The target was a cupin domain-containing protein from Deinococcus.

Target sequence: MSIKTELSPVHLLELAAQASELPWQHVASHGADHRVRLSVTHGAGVWHHHPNTSETFVVLEGTLHLEFEAGPAVTLKAGDLLCVPQGVVHRSRSEERCVSLSVETLAPEVVLEPHLETHLEDNI

Starting nanobody, numbered sequentially like the target: EVQLQASGGGLVQAGGSLRLSCAASGRISAIAVVAWFRQAPGKEREFVTAIHWYEPETSYTDSVKGRFTISRDNAKNTVYLEMNSLKPEDTAVYYCATGRRYLINLVSLPERYDYWGQGTQVTVSS

Predicted starting complex, target first:
Amino acid sequence: MSIKTELSPVHLLELAAQASELPWQHVASHGADHRVRLSVTHGAGVWHHHPNTSETFVVLEGTLHLEFEAGPAVTLKAGDLLCVPQGVVHRSRSEERCVSLSVETLAPEVVLEPHLETHLEDNI
Amino acid sequence: EVQLQASGGGLVQAGGSLRLSCAASGRISAIAVVAWFRQAPGKEREFVTAIHWYEPETSYTDSVKGRFTISRDNAKNTVYLEMNSLKPEDTAVYYCATGRRYLINLVSLPERYDYWGQGTQVTVSS
Repeated sequence: MSIKTELSPVHLLELAAQASELPWQHVASHGADHRVRLSVTHGAGVWHHHPNTSETFVVLEGTLHLEFEAGPAVTLKAGDLLCVPQGVVHRSRSEERCVSLSVETLAPEVVLEPHLETHLEDNI
Repeated sequence: EVQLQASGGGLVQAGGSLRLSCAASGRISAIAVVAWFRQAPGKEREFVTAIHWYEPETSYTDSVKGRFTISRDNAKNTVYLEMNSLKPEDTAVYYCATGRRYLINLVSLPERYDYWGQGTQVTVSS
């Protein structure tokens, strides 16, 4: 554990502006029992769930679509927040560049659901 | 179905270095974790290291910590194992494997991996 006591803010939008290739992710902050991950994305992620954490999405720029195995998709605009509970199968999608945060446990586990990736041939 | 091609093995003197590669093809959407295992003659296959496909999380067996480094290049669908300060005890066939689950306490269990490469021989001479 570091003994440094000087606190400095993380300038999230400035940091996100440095992303040169997408998707891009960076752990912006660690708390005692959680972390905050900054993401810059364009396109679709994979279907998955997290057995050991919820994942709270906060959109900073752009629009993020959260799709769910069970239930309607939810659209988040800048300033919106949604908590995806532990174990809920989802994927994210953005039509244009999207900057978002994920608040989650320090070491998220992941389980992929490749059967939901219909219509895509695997990369060869 | 995921296909894995391990390469980069060879003969090296003790204290030397090698870099192994594990190139993945096929159903990349089924890869959450890539691990290296090794098997020396007459011994059971043992866990060496694993890397989360989406996060920077890594795990190492104690005997390789500080000497081996696992890394990935998602654009090339490839995982690397940089092996430094090699010892004769590191002599083995090295296998890469993938699974669709990254579960912290279970990464060292070979039965949790869905697909396996053919392996590459590493020989460390004294």

All structures and outcomes were computed, and none was confirmed by experiment.

## Variant 1

Swapping the binder's isoleucine 28 to threonine and leucine 103 to methionine greatly diminished predicted binding. Position 28 stayed off the target, and Met103 in CDR3 rested against target Glu109 as leucine had. Neighboring Ile104, however, lost its packing and backbone hydrogen bond to that glutamate, which may have outweighed a new salt bridge from binder Arg27 to target Glu121.

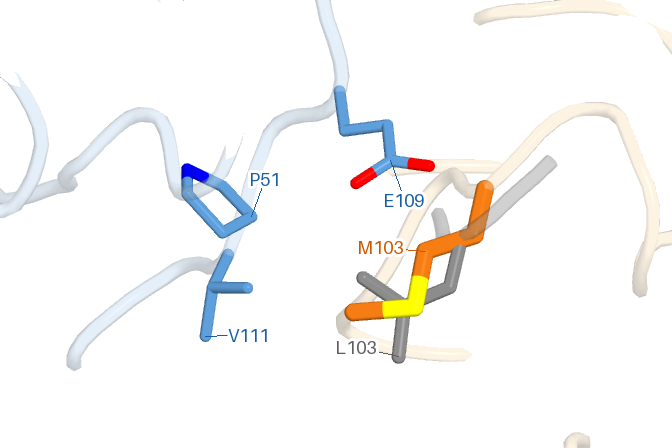
Leucine 103 to methionine near target Glu109 and Val111, with the old side chain gray, the new one orange and target residues blue. Here and below, any dashes link polar atoms that lie close in one sampled model; the discussion ignores those that don't recur across predictions.

## Variant 2

The predicted effect of isoleucine 28 to threonine, glutamate 55 to phenylalanine and proline 56 to aspartate was strongly detrimental. No reliable binding arrangement emerged. Glu55 in CDR2 had formed salt bridges with target Arg35 and Arg37, which phenylalanine cannot do. The other two positions had made no lasting contact.

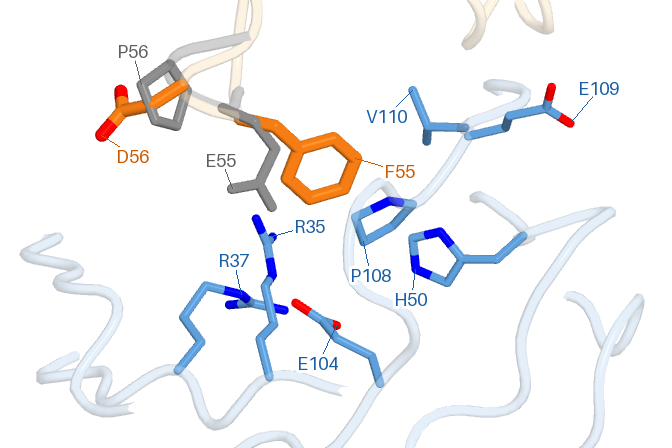
Glutamate 55 to phenylalanine and proline 56 to aspartate, overlaid on the earlier pose near target Arg35 and Arg37.

## Variant 3

Isoleucine 28 to threonine, alanine 30 to tyrosine and glutamate 55 to phenylalanine gave a far poorer predicted binder, again without a dependable placement. Besides the lost charge at 55, a bulky ring may have crowded the spot where Ala30 in CDR1 had met target Pro114.

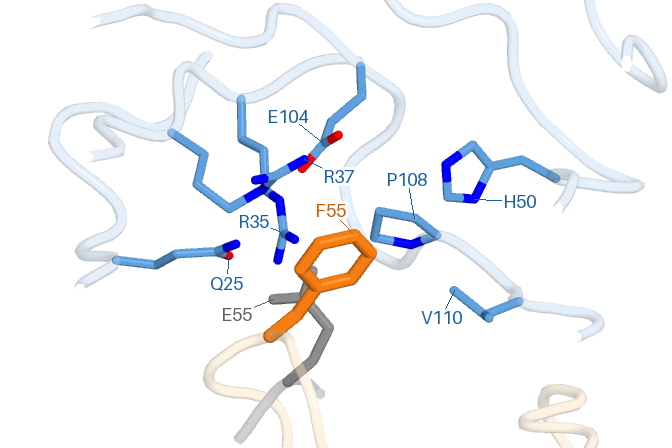
Glutamate 55 to phenylalanine near target Arg35, Arg37 and Glu104.

## Variant 4

Glycine 26 to threonine, arginine 27 to leucine and tyrosine 54 to phenylalanine amounted to a large downgrade in modelled binding, and the binder's placement became uncertain. Arg27 had lain against target Pro114 and hydrogen-bonded to its backbone, a bond leucine's side chain cannot make. Tyr54 had touched target Leu112, while Gly26 had no regular partner.

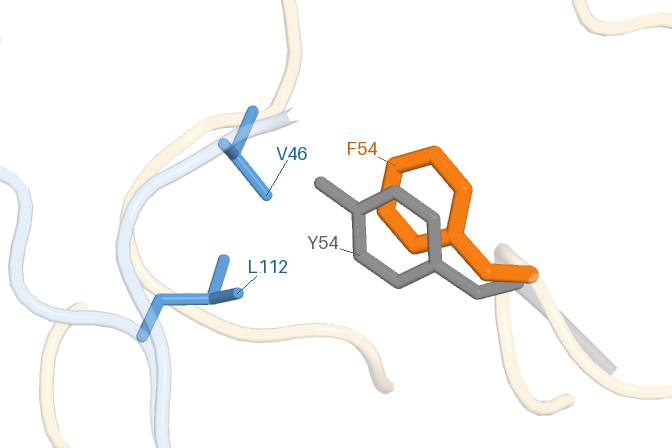
Tyrosine 54 to phenylalanine, overlaid on the earlier pose beside target Val46 and Leu112.

## Variant 5

For serine 29 to glycine and arginine 101 to serine, the predicted consequence was a loss in complex formation. The shorter residues gave up contacts with target Glu117 and Val111, respectively. The binder also shifted, and its Ala30 left target Pro114. The starting sequence remained the working design.

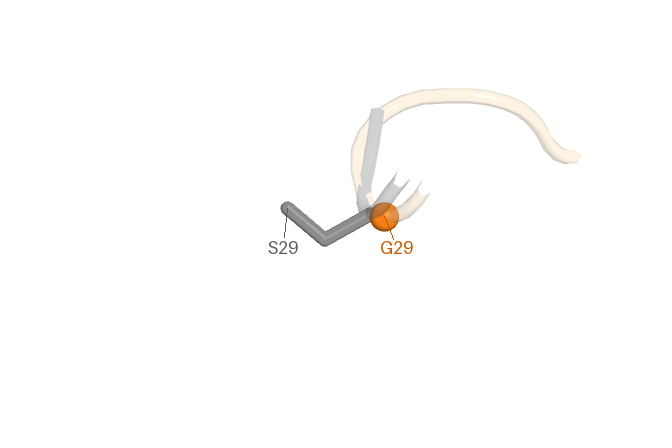
Serine 29 to glycine, with the old binder overlaid on the new pose and no target residue close enough to draw.

## Variant 6

Calculations indicated that arginine 101 to threonine and leucine 103 to isoleucine strongly disfavored complex formation. The new residues still met target Val111 and Glu109, but binder Arg27 and Ala30 lost hold of target Pro114. Side chains branched close to the backbone may have altered how CDR3 seated the binder.

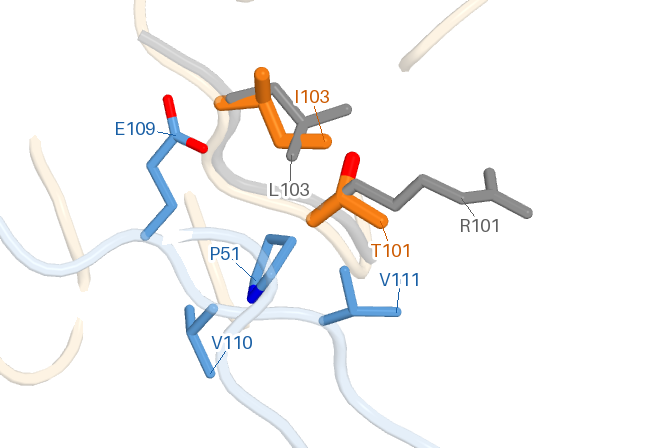
Arginine 101 to threonine and leucine 103 to isoleucine beside target Glu109, Val110 and Val111.

## Variant 7

Swapping glycine 99 to serine and aspartate 114 to glutamate enhanced predicted binding, and this variant became the working design. Neither CDR3 position engaged the target before or after, but binder Arg100 gained a salt bridge to target Glu113. The swaps may therefore have acted through the loop's shape.

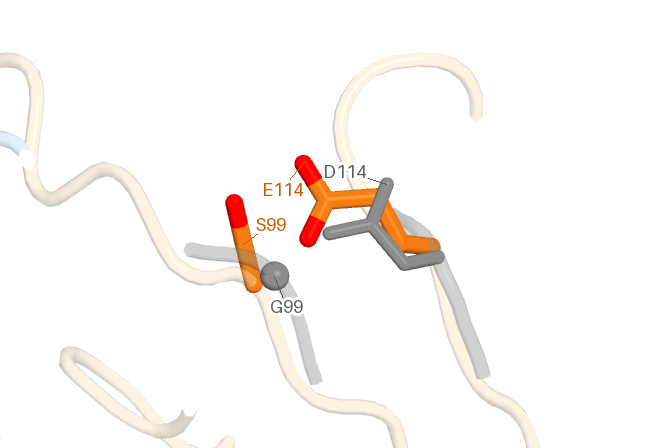
Glycine 99 to serine and aspartate 114 to glutamate, with no target residue close enough to draw.

## Variant 8

The modelled effect of arginine 27 to tyrosine, glutamate 55 to asparagine and isoleucine 104 to methionine was detrimental. Tyr27 settled against target Pro114, but neutral Asn55 lost the salt bridge to target Arg35, and Met104 gave up the contacts with target Ala107 and Glu109. The binder shifted, exchanging its Arg100 bridge for one from its Arg112 to target Glu109.

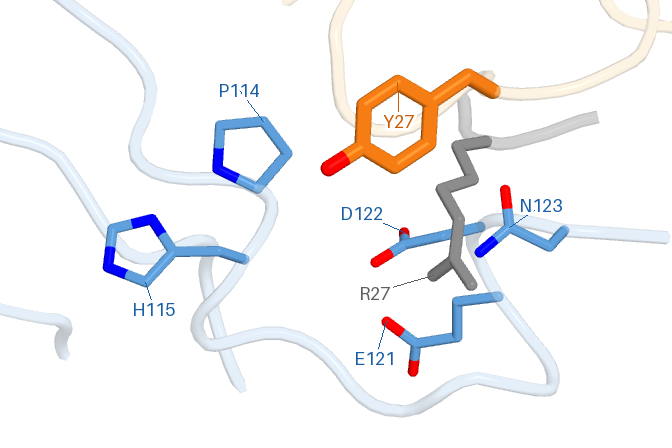
Arginine 27 to tyrosine near target Pro114, His115 and Glu121.

## Variant 9

Tyrosine 54 to arginine and leucine 103 to asparagine gave a better predicted binder, and both were carried forward. Asn103 added a hydrogen bond to target Glu109, plausibly suiting that acidic partner better than leucine had. Binder Arg112 also bridged to Glu109, while the Arg100 bridge disappeared. Arg54 kept tyrosine's contact with target Val46 but lost those with target Gln25 and Leu112.

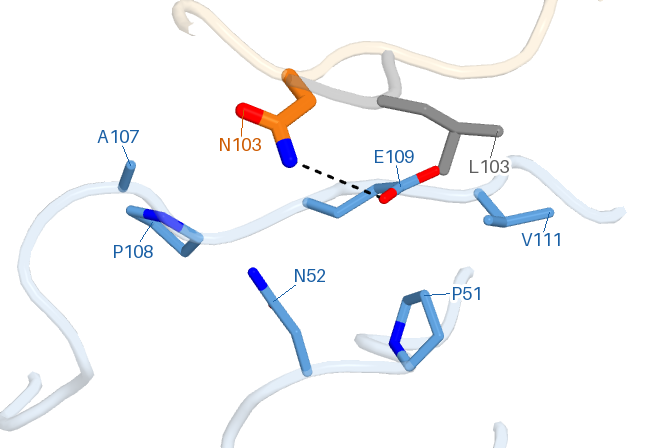
Leucine 103 to asparagine near target Asn52, Ala107 and Glu109.

## Variant 10

Isoleucine 28 to lysine, asparagine 103 to tryptophan and arginine 112 to histidine were a downgrade in predicted binding. Trp103 leaned on target Glu109 without the hydrogen bond, and the shorter, mostly neutral His112 lost the salt bridge to it. Position 28 only grazed the target in either form. A new bridge from binder Glu57 to target Arg35 apparently did not compensate.

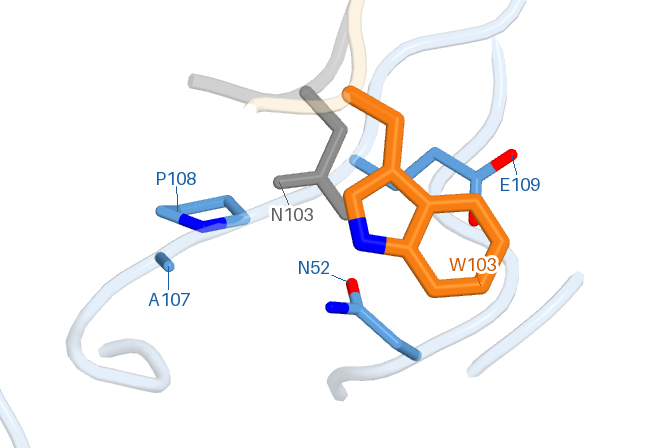
Asparagine 103 to tryptophan near target Pro108 and Glu109.

## Variant 11

For arginine 54 to tyrosine, valine 107 to alanine and leucine 109 to glutamine, the computed consequence was a gain in binding, yielding a new working design. The restored tyrosine covered target Leu112 as well as Val46, a sensible match for these nonpolar residues, and binder Glu57 bridged to target Arg35. The two CDR3 swaps made no lasting contact, but indirect contributions could not be excluded.

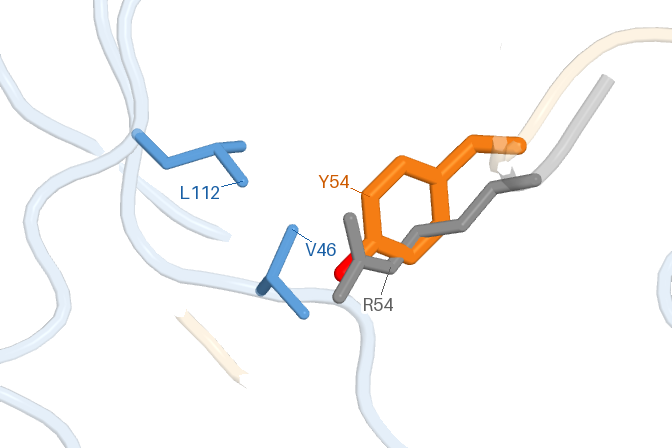
Arginine 54 to tyrosine beside target Val46 and Leu112.

## Variant 12

Calculations indicated that alanine 30 to leucine, histidine 52 to valine and arginine 100 to isoleucine strongly disfavored binding. Ile100 kept the backbone pairing with target Leu112 but lost arginine's additional hydrogen bond there. Leu30 and Ile100 both touched target Pro114, possibly displacing binder Arg27, which lost its packing. Val52 dropped a marginal contact with target Val110, and binder Glu55 lost its bridge to target Arg35.

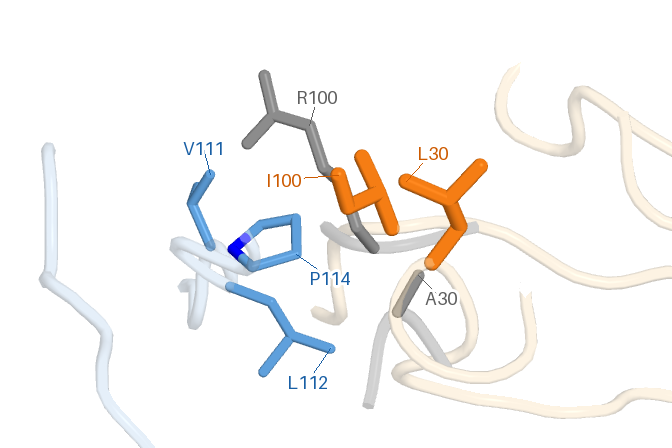
Alanine 30 to leucine and arginine 100 to isoleucine near target Leu112 and Pro114.

## Variant 13

Swapping alanine 30 to threonine and isoleucine 31 to tyrosine diminished predicted binding. Thr30 still met target Pro114, and Tyr31, like isoleucine, only brushed target Leu112. Binder Arg27 again lost its packing against Pro114, suggesting little spare room around position 30.

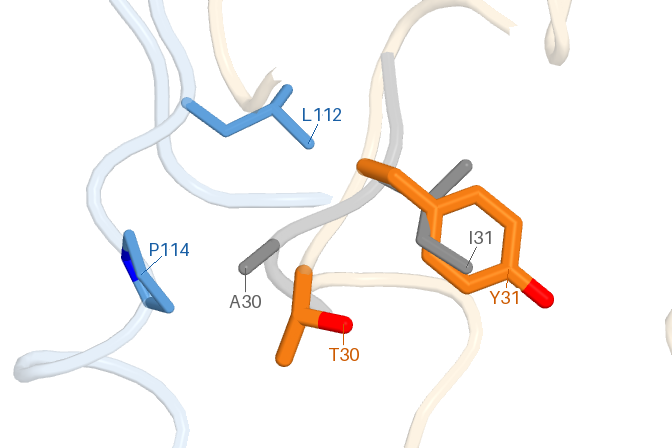
Alanine 30 to threonine and isoleucine 31 to tyrosine near target Leu112 and Pro114.

## Variant 14

The predicted effect of serine 29 to isoleucine and tyrosine 102 to phenylalanine was roughly neutral, and neither was kept. Ile29 preserved the contacts with target Pro114 and Glu117. Position 102 bonded to target Val110 backbone to backbone, which needed no side-chain hydroxyl.

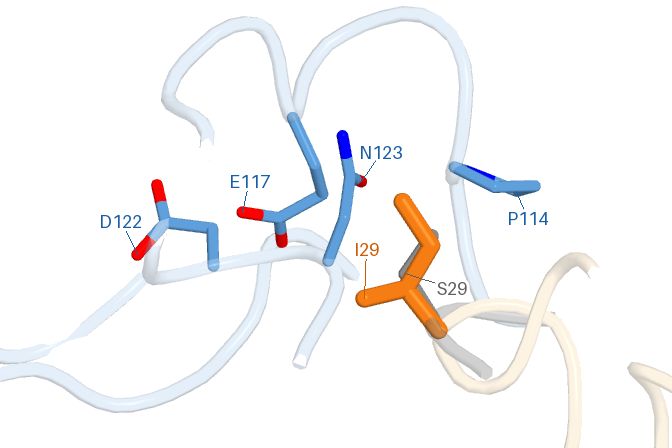
Serine 29 to isoleucine near target Pro114 and Glu117.

## Variant 15

Arginine 27 to valine, glutamate 57 to leucine and asparagine 105 to tyrosine gave a far poorer predicted binder. Val27 scarcely reached target Pro114 and lost the hydrogen bond, while Leu57 forfeited the salt bridge to target Arg35. Closer contact between Tyr105 and target Ala107 seemingly could not offset these polar losses.

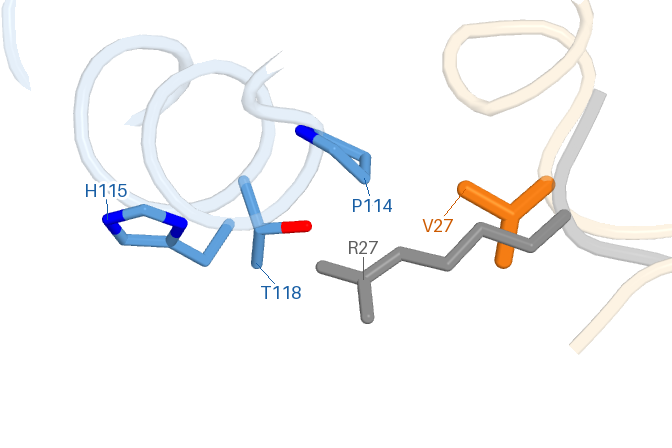
Arginine 27 to valine near target Pro114 and His115.

## Variant 16

Alanine 30 to leucine and alanine 32 to phenylalanine were a large downgrade in modelled binding, leaving no trustworthy arrangement of the complex. The alanines had sat against target Pro114 and Leu112, respectively, so the larger side chains may have prevented CDR1 from approaching closely.

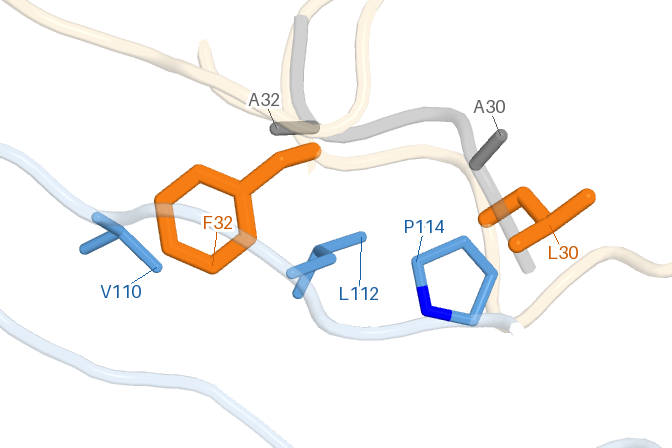
Alanine 30 to leucine and alanine 32 to phenylalanine near target Leu112 and Pro114.

## Variant 17

For tyrosine 102 to phenylalanine, asparagine 103 to glutamine and arginine 112 to glutamate, the predicted consequence was a large loss in binding. Phe102 kept its backbone bond to target Val110, and Gln103 still touched target Glu109. Reversing the charge at binder position 112 removed the salt bridge to Glu109, the likeliest cause, although that swap was not tested alone.

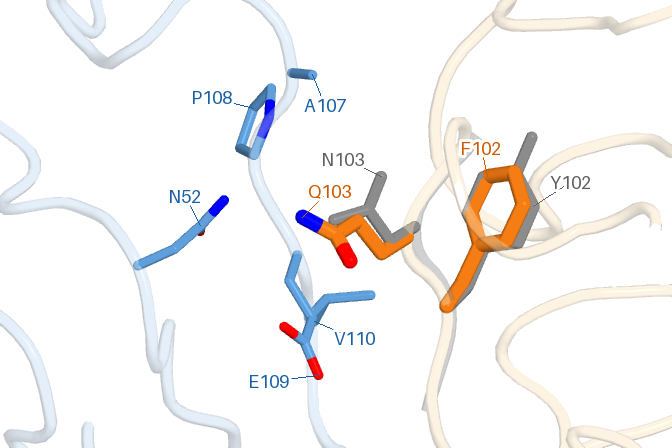
Tyrosine 102 to phenylalanine and asparagine 103 to glutamine near target Glu109 and Val110.

## Final design

Variant 11 was the best overall, with a confidently modelled interface and far better predicted binding than the start. It carried glycine 99 to serine, leucine 103 to asparagine, valine 107 to alanine, leucine 109 to glutamine and aspartate 114 to glutamate, all in CDR3.

Final sequence: EVQLQASGGGLVQAGGSLRLSCAASGRISAIAVVAWFRQAPGKEREFVTAIHWYEPETSYTDSVKGRFTISRDNAKNTVYLEMNSLKPEDTAVYYCATSRRYNINLASQPERYEYWGQGTQVTVSS

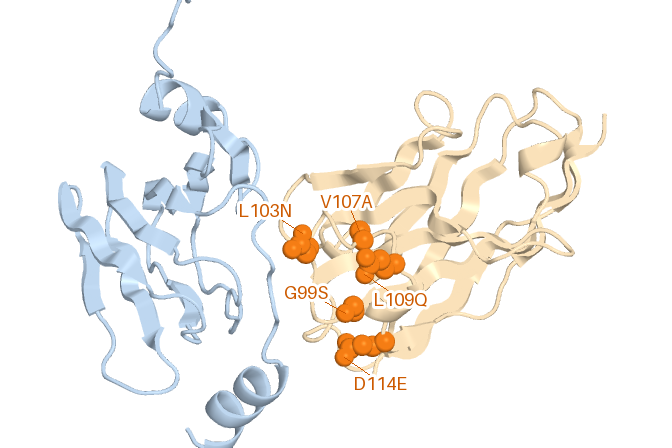
The final complex, with the target pale blue, the binder pale orange and side chains differing from the start as orange spheres.

## What the predictions favored

Because swaps came in groups, individual preferences remained inferences. The predictions favored a binder that followed the target from Glu109 to Pro114, with binder positions 100 and 102 pairing backbone to backbone with target Leu112 and Val110. Arginine was preferred at binder positions 100 and 101, the latter against target Val111, while 102 tolerated tyrosine or phenylalanine. Target Glu109 was best served by a positive Arg112 and a small polar Asn103, although the asparagine's hydrogen bond did not persist in the final model.

In CDR1, the predictions favored Arg27 for hydrogen bonding to target Pro114, small alanines at 30 and 32, and serine or isoleucine at 29. In CDR2, they favored Tyr54 over target Val46 and Leu112, and acidic Glu55 and Glu57 facing the target's Arg35 and Arg37 patch, despite Glu55 lying near target Glu104.

The changes to avoid were added bulk at binder positions 30 and 32, uncharged replacements at 27, 55 or 57, and loss or reversal of the positive charge at 112.